User: The target is the bacterial mitomycin resistance protein: MNPAKVDRKHLLHLTDLPNVGPACEKDLQRIGIRVAAQLRGRDAYDMYAQLCLRTGVLHDPCVIDVFLSITRFMQGEAPRPWWAFSAERKATLASEAPLSLG

The starting nanobody, numbered sequentially along its chain, is: EVQLVESGGRLVRTGGSLRLSCAASGFTLNGYFVGWFRQAPGKEREVVAAIFASDGRAWHADFVKGRFTISRDNAKNTVYLQMNSLKPEDTAVYYCAAEDLSIGRKSYSDGLYWGQGTQVTVSS

This is the structural model for those sequences.
């Protein structure tokens, strides 16, 4: 859904989440996420790795940005477009510190 | 030029061990997501294990858990696959691939590199 249209009080389908269309919904289901509440405590980088393992391909980095957008939204942050997370992804991947959970 | 080179594949006996190497040249693996894949004759290519080169967080396919371990050595710009308790069904060509996760937007094929593969044969 377009982040500007997201209503936190009406998360009935995965496509009600920011940046999630039908293709992303299928990807979330492939990694065992069927409802928005299951994103709580999930780590976007773990979700990316699990998706790659389940699909047998290495996915585009924008997939991480979408996963960051929905996990942060479920942590209470305002819905934002996925490209707003690219700088954070690059900073995290430049660090040798362990990736955080969730 | 930019390339990934796999090495270490050979014939080994059932129950044996083998370490594969995936060395990058022309770029640094830091910022990449690196995977080991395998393809046996007549089968689809499958992911064996994957690692974030930046921090070493790793994932393994269920069919290799407890037997195979992916690791990295950023000083050597290399990712490894340690294979223990080898079975005949592990016989395959093993490939490494690296996806650049440090880029913003990309065009087609940017940031994804594949090696040429290394043959592992496990005899009964």
């Amino acid at each position: 859904m377009n982040p500007a249209k997201v209503d936190r009080k009406h998360l009935l389908h995965l496509t009600d989440l920011p940046n999630v269309g039908p293709a992303c919904e299928k990807d979330l289901q492939r990694i065992g996420i069927r409802v928005a509440a299951q994103l709580r405590g999930r780590d976007a980088y773990d979700m990316y790795a699990q998706l790659c393992l389940r699909t047998g391909v290495l996915h585009d980095p924008c997939v991480i940005d979408v996963f960051l957008s929905i996990t942060r939204f479920m942590q209470g942050e305002a819905p934002r477009p996925w490209w707003a997370f690219s700088a954070e992804r690059k900073a995290t991947l430049a660090s040798e510190a362990p990736l955080s959970l969730g | 030029e930019v390339q990934l080179v796999e090495s270490g594949g050979r014939l080994v006996r059932t129950g044996g061990s083998l370490r594969l190497s995936c060395a990058a040249s022309g770029f640094t693996l830091n910022g990449y997501f690196v995977g080991w894949f395998r393809q046996a004759p007549g089968k689809e290519r499958e992911v064996v294990a994957a690692i974030f080169a930046s921090d070493g967080r790793a994932w393994h396919a269920d069919f290799v858990k407890g037997r195979f371990t992916i690791s990295r050595d950023n000083a050597k710009n290399t990712v490894y696959l340690q294979m223990n308790s080898l079975k005949p069904e592990d016989t395959a060509v093993y490939y490494c691939a690296a996806e650049d996760l440090s880029i913003g937007r990309k065009s087609y094929s940017d940031g994804l590199y594949w090696g040429q593969g290394t043959q592992v044969t496990v005899s009964s």

Reply: Every structure and binding effect here is computed rather than measured.

User: True or false: E99D makes the nanobody a weaker binder.

Reply: True, it is predicted to become weaker. In CDR3, E99 lies against target L58 and H59, while aspartate reaches only L58. A negative charge on a shorter arm may suit this spot poorly. The starting design remains the template for the next swap.

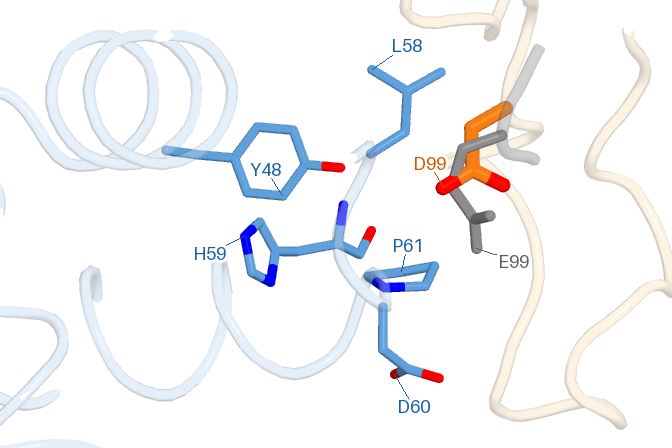
E99D near target Y48, L58, H59, D60 and P61, with the old side chain gray, the new one orange and target residues blue. In every panel, a dashed line is a polar contact in that particular model; the text follows the consensus of the predictions, so the two can differ.

User: Estimate whether E99D/S102T/R105K improves, impairs or maintains binding.

Reply: It likely impairs predicted binding. Among these CDR3 swaps, D99 again misses target H59, although T102 settles against target K90 and L93, and K105 reaches target P61. Elsewhere, binder F52 leaves target Y48, and binder I103 loses its backbone hydrogen bond to target R89. The gains apparently fail to cover the losses.

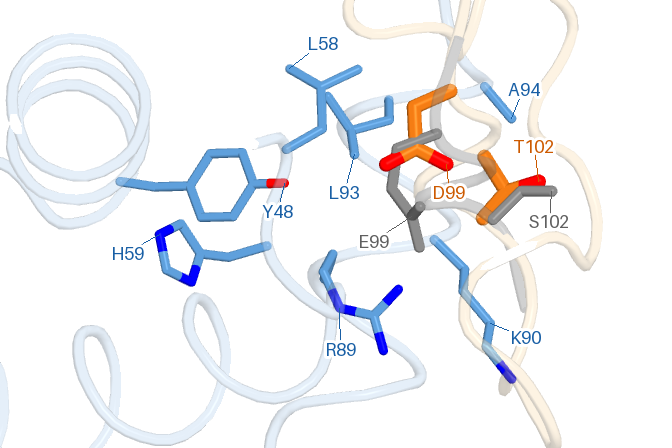
E99D and S102T among target Y48, L58, H59, K90 and L93.

User: True or false: N30V/R57V/K106D would boost affinity.

Reply: False; predicted affinity drops sharply, and the variant cannot be placed reliably on the target. In the template, N30 in CDR1 only grazes the target, but R57 in CDR2 and K106 in CDR3 form salt bridges with target D43 and D60, respectively. Removing one positive charge and reversing the other plausibly spoils the match to these acids.

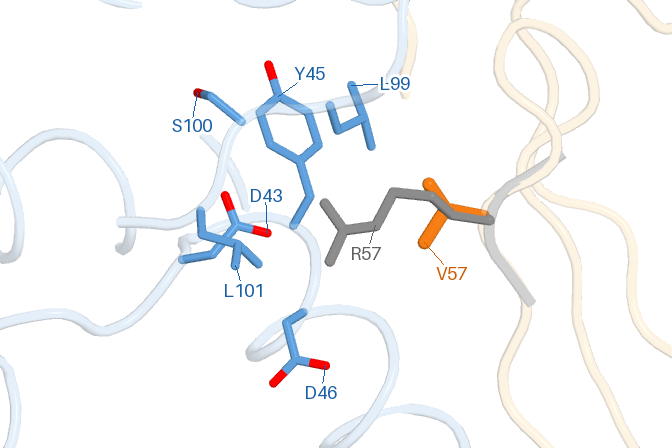
R57V laid onto the template's pose, near target D43, Y45 and D46.

User: True or false: S102T weakens binding.

Reply: False, it is predicted to bind more strongly and becomes the template. Threonine adds a methyl group, keeping serine's light contact with target R89 and K90 and also brushing L93. Binder N30 gains a hydrogen bond to the backbone of target A94. The branched side chain may help seat CDR3 against this helix.

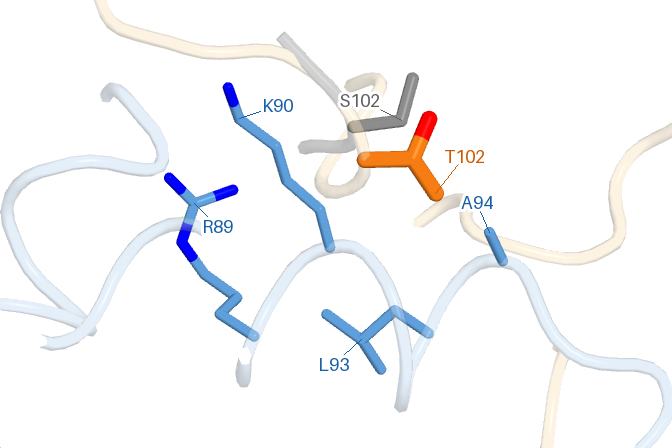
S102T beside target R89, K90, L93 and A94.

User: Does S54Y/L101W/G104D improve, impair or maintain binding?

Reply: It is expected to impair it. In CDR2, Y54 trades target L93 for L99. In CDR3, W101 gains target Y45 but gives up P61, and D104 forms a salt bridge with target K90. Binder F52 loses its own contact with target Y45, so the bulky tryptophan may be crowding it, though the three effects cannot be separated.

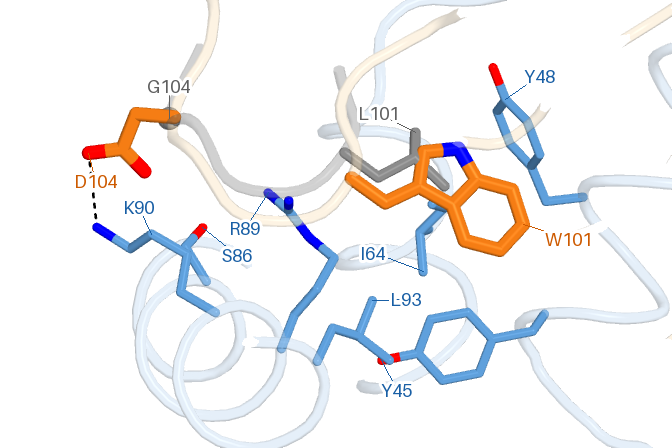
L101W and G104D with target Y45, Y48, I64, R89, K90 and L93.

User: True or false: F33V would raise affinity.

Reply: False; computed affinity falls a long way. The ring of F33 in CDR1 covers a hydrophobic patch formed by target Y48, A49, C52 and L58. Valine reaches only L58, and binder L112 loses its contact with that leucine. The patch appears to need a side chain large enough to span it.

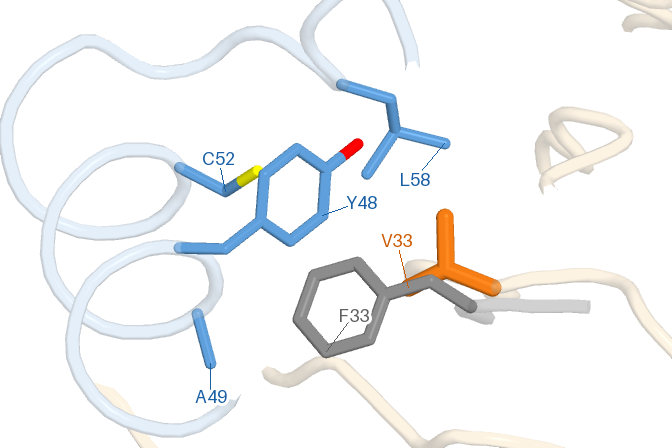
F33V facing target Y48, A49, C52 and L58.

User: True or false: F33L/D100R/I103Q makes a weaker binder.

Reply: True, it is predicted to be much weaker, with no dependable bound structure. Leucine removes the ring over the target's Y48 patch. In CDR3, D100R reverses a charge near target P61, and I103Q alters a residue whose backbone bonds to target R89. Given F33V, the missing ring is a reasonable suspect.

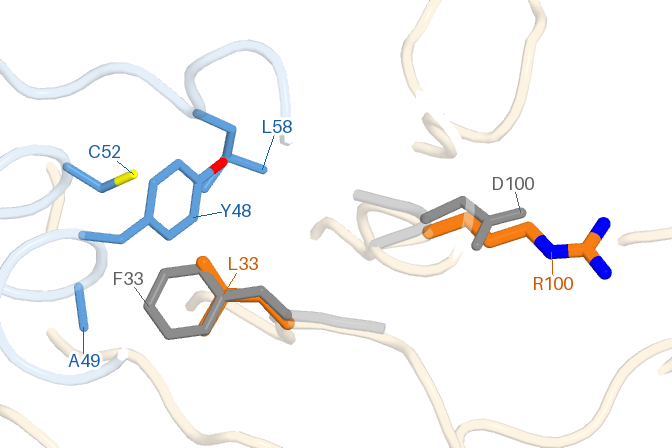
F33L and D100R, with target Y48, A49, C52 and L58.

User: Estimate how F52Y/E99F/G104S affects binding.

Reply: It likely impairs modelled binding. Y52 in CDR2 gains a hydrogen bond to the backbone of target Y45 while leaving Y48. F99 rests on target L58 and P61, and S104 hydrogen-bonds to target K90. However, binder F37 loses target G56 and binder L112 loses target L58, perhaps because the large ring at 99 displaces its neighbors.

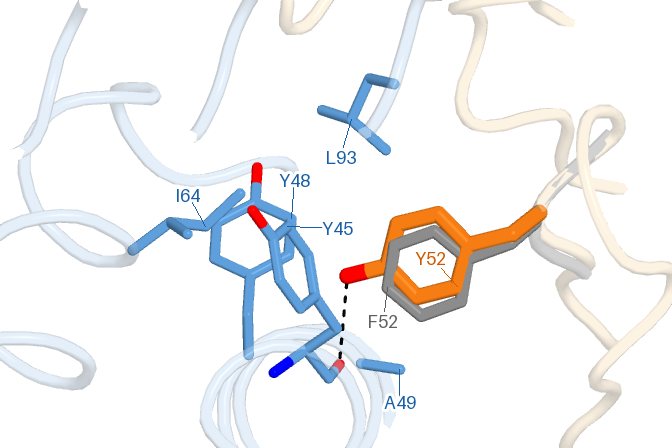
F52Y near target Y45, Y48, A49, I64 and L93.

User: True or false: G31V/F33N/D100S would boost affinity.

Reply: False; predicted affinity goes far down, and no trustworthy complex emerges. N33 offers a small polar amide to the hydrophobic patch that phenylalanine covers, probably a poor match. G31V also adds bulk in CDR1 near target L93, and D100S removes a charge near target P61, so either may contribute.

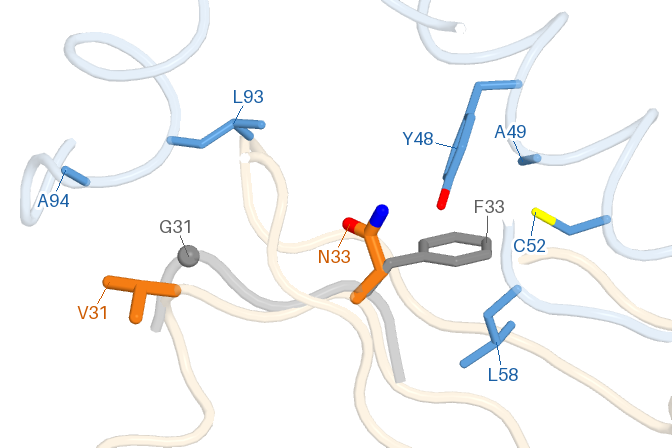
F33N and G31V laid onto the template's pose, near target Y48, C52, L58 and L93.

User: True or false: R57I weakens binding.

Reply: True, predicted binding becomes far weaker. Isoleucine gives up the salt bridge with target D43 and lies against the target's own L99 and L101, near the end of that chain. Binder F52 also loses target Y48, and binder N30 loses its hydrogen bond. Hydrophobic contact with this tail seems a poor substitute for the charge pair.

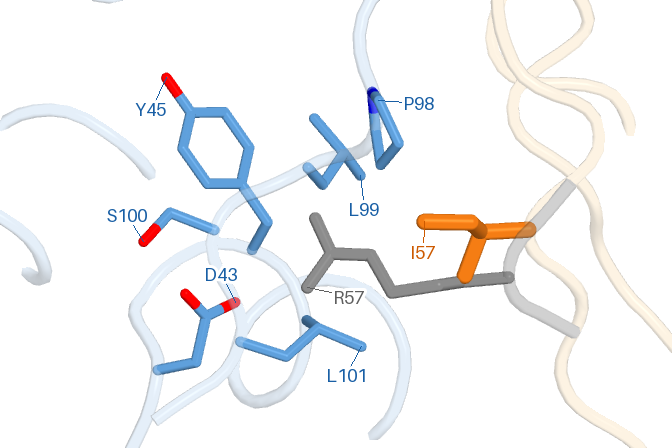
R57I with target D43, Y45, L99 and L101.

User: Does G56D/A97I/T102F improve, impair or maintain binding?

Reply: It is expected to impair it severely. In the template, G56 in CDR2 skims target L99, while A97 and T102 in CDR3 skim target L58 and the helix around K90, respectively. All three swaps add bulk, which may not fit, but there is no reliable bound structure to show the cause.

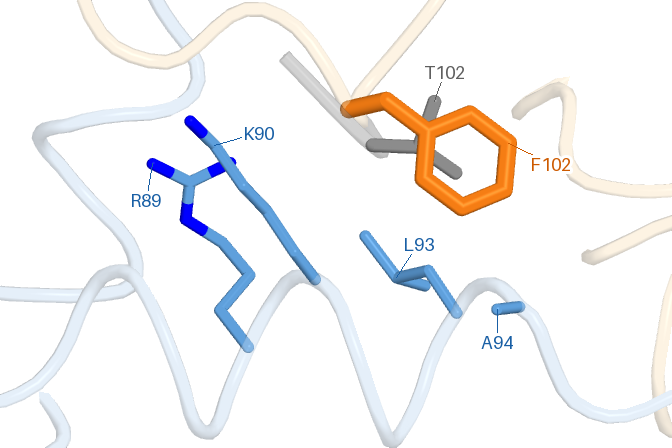
T102F beside target R89, K90, L93 and A94.

User: True or false: F33L/D55N/T102S would increase affinity.

Reply: False; computed affinity falls steeply, and the binding geometry is uncertain. D55N neutralizes a peripheral CDR2 residue near target L99, and T102S undoes the earlier helpful swap. F33L again replaces the flat ring with a smaller, branched side chain, suggesting that hydrophobicity alone may not be enough there.

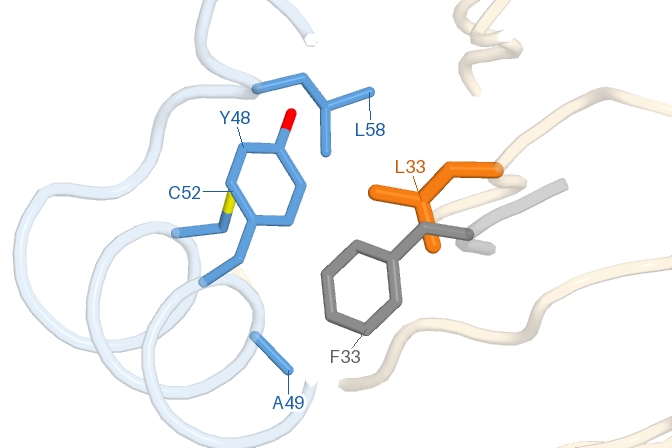
F33L facing target Y48, A49, C52 and L58.

User: True or false: G35Q makes a weaker binder.

Reply: True, it is modelled as weaker. G35 in CDR1 sits close to target L58, and glutamine adds only a glancing contact with target C52. Binder F33 loses target L58 and binder F37 loses target G56. The added side chain probably disturbs this packing, outweighing a new salt bridge between binder R57 and target D46.

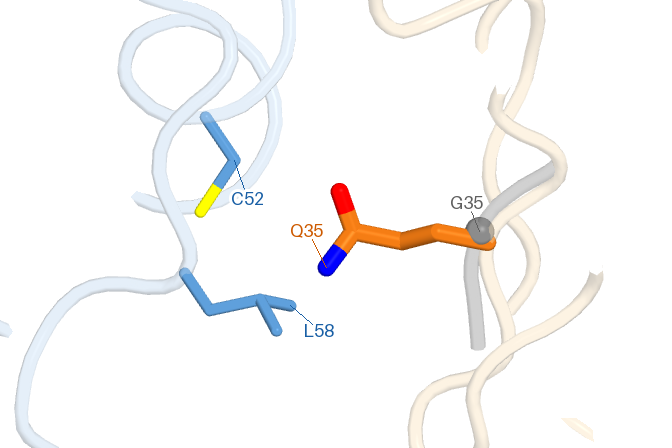
G35Q next to target C52 and L58.

User: Estimate whether G104D improves, impairs or maintains binding.

Reply: It likely improves predicted binding, and it joins S102T in the template. Glycine hardly engages target R89 and K90, whereas aspartate forms salt bridges with both. Binder R105 also gains a salt bridge with target D60. These attractions seem to outweigh the nearby negative charge of target D65. The earlier loss with S54Y/L101W/G104D therefore probably involves its other swaps.

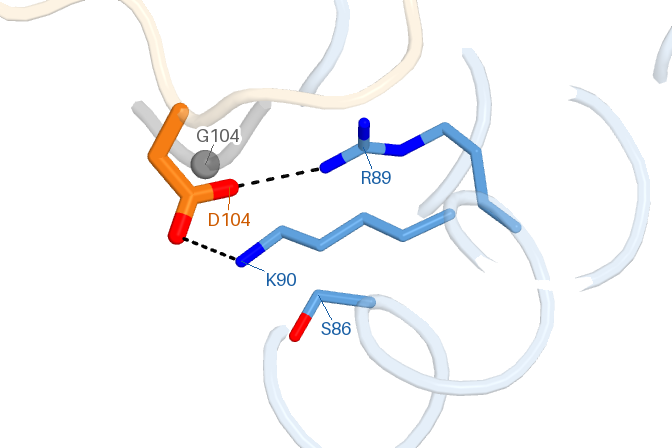
G104D beside target S86, R89 and K90.

User: True or false: F52Y/D55N/E99A would boost affinity.

Reply: True, predicted affinity goes up, and all three swaps enter the template. Y52 leaves target Y48 but keeps Y45 and L93, adding a hydrogen bond to the Y45 backbone. N55 stays peripheral, and A99 still contacts target L58 without bringing a charge. Binder R105 gains target P61 but loses its salt bridge with D60. The new hydrogen bond and a small, neutral residue at 99 may both help, though neither is tested alone.

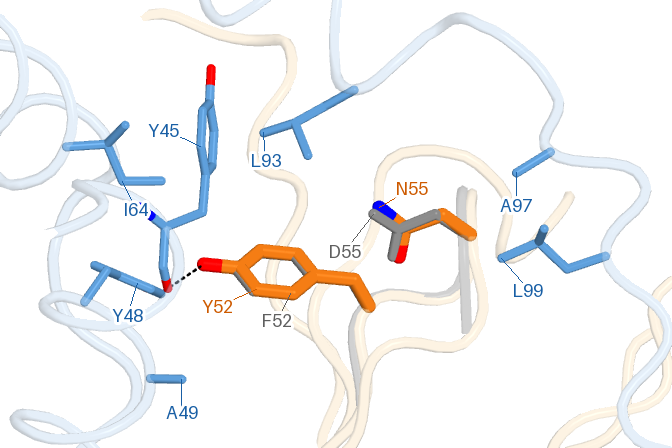
F52Y and D55N with target Y45, Y48, L93, A97 and L99.

User: True or false: Y52L/D104M/R105K weakens binding.

Reply: True, it is predicted to weaken greatly. L52 keeps target L93 but loses both the packing and the hydrogen bond at Y45. M104 lies along target S86, A87 and K90 but cannot form salt bridges, and K105 lets go of target D60 and P61. Losing several anchors together probably explains the size of the drop.

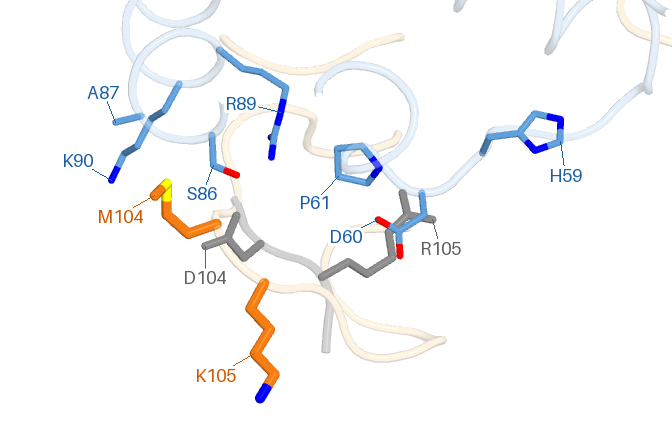
D104M and R105K among target D60, P61, S86, A87, R89 and K90.

User: Does A50R/A99G/L101I improve, impair or maintain binding?

Reply: It is expected to impair it heavily, and the nanobody shifts on the target. R50 in CDR2 forms a salt bridge with target D46, but binder W59 loses its hydrogen bond to that residue. G99 scarcely reaches target L58. I101 keeps only target L93, losing Y48, P61 and the backbone hydrogen bond to R89. Either arginine's bulk or isoleucine's branching near the backbone could drive the shift.

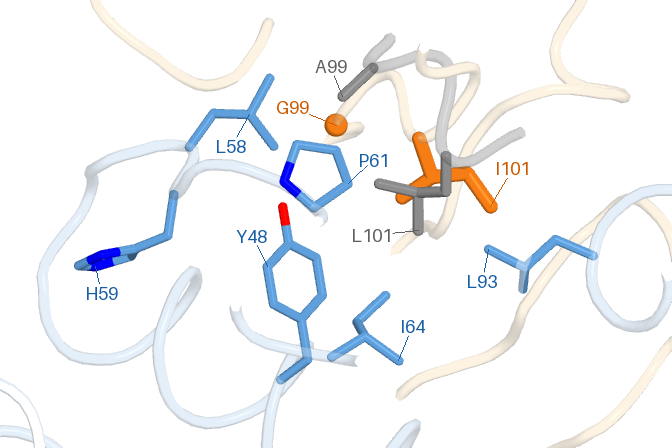
L101I and A99G near target Y48, L58, P61 and L93.

User: True or false: F33V/Y52N/I103T would raise affinity.

Reply: False; predicted affinity plunges, leaving no convincing bound arrangement. F33V is already costly alone, and Y52N removes a second ring, the one against target Y45 and L93. Whether T103 could preserve the backbone hydrogen bond to target R89 is unknown.

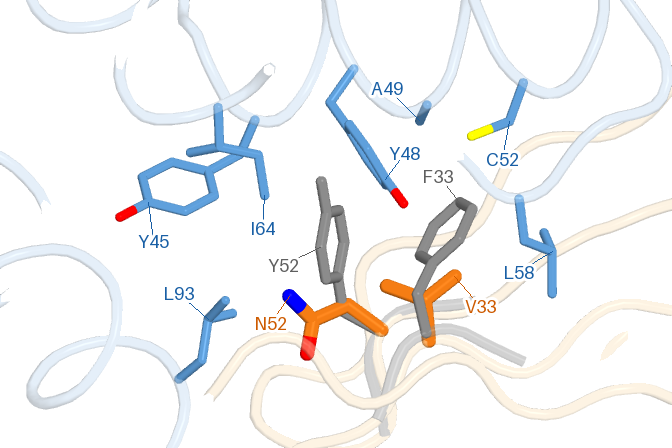
F33V and Y52N laid onto the template's pose, near target Y45, Y48, C52, L58 and L93.

User: True or false: Y52E makes a weaker binder.

Reply: True, it is computed to be weaker. Glutamate only brushes target Y45 and L93 and loses the hydrogen bond to the Y45 backbone. Binder R57 gains a salt bridge with target D46, apparently too little to compensate. This single swap supports a preference for an aromatic ring at 52.

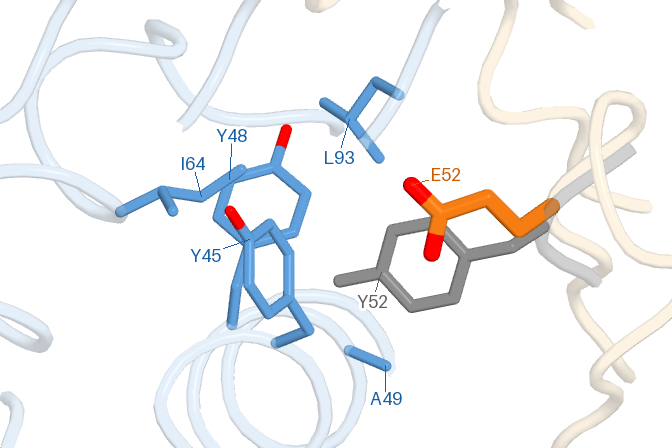
Y52E near target Y45, Y48, A49, I64 and L93.

User: Which design comes out best overall?

Reply: The one carrying F52Y/D55N/E99A/S102T/G104D has a confidently modelled interface and is predicted to bind far better than the start. Its sequence is: EVQLVESGGRLVRTGGSLRLSCAASGFTLNGYFVGWFRQAPGKEREVVAAIYASNGRAWHADFVKGRFTISRDNAKNTVYLQMNSLKPEDTAVYYCAAADLTIDRKSYSDGLYWGQGTQVTVSS

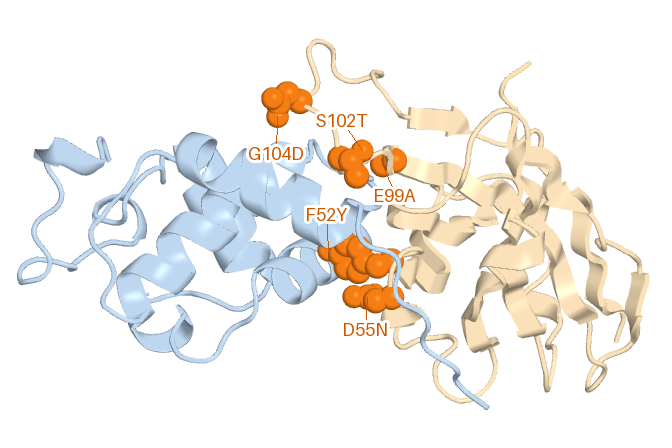
The whole final complex, with the target pale blue, the binder pale orange and side chains that differ from the start as orange spheres.

User: What does this target want from a binder?

Reply: The predictions favor an aromatic core flanked by matching charges. Binder F33 spans target Y48, A49, C52 and L58, and a ring at binder position 52 covers target Y45 and L93, with tyrosine adding a hydrogen bond to the backbone. Binder L101 fits against target Y48, P61 and L93, and the backbones of binder L101 and I103 hold target R89. Binder W59, F37, V47 and L112 complete the surface, though no variant tests them.

Around that core, the predictions favor arginine at binder position 57 facing target D43, aspartate at 104 facing target R89 and K90, and threonine at 102 against the same helix. Alanine at 99 is compatible with the best design.

They disfavor shrinking the rings at binder positions 33 and 52, trading salt bridges for hydrophobic contacts, placing aspartate at 99, and adding bulk at 35, where it appears to disturb the packing on target L58.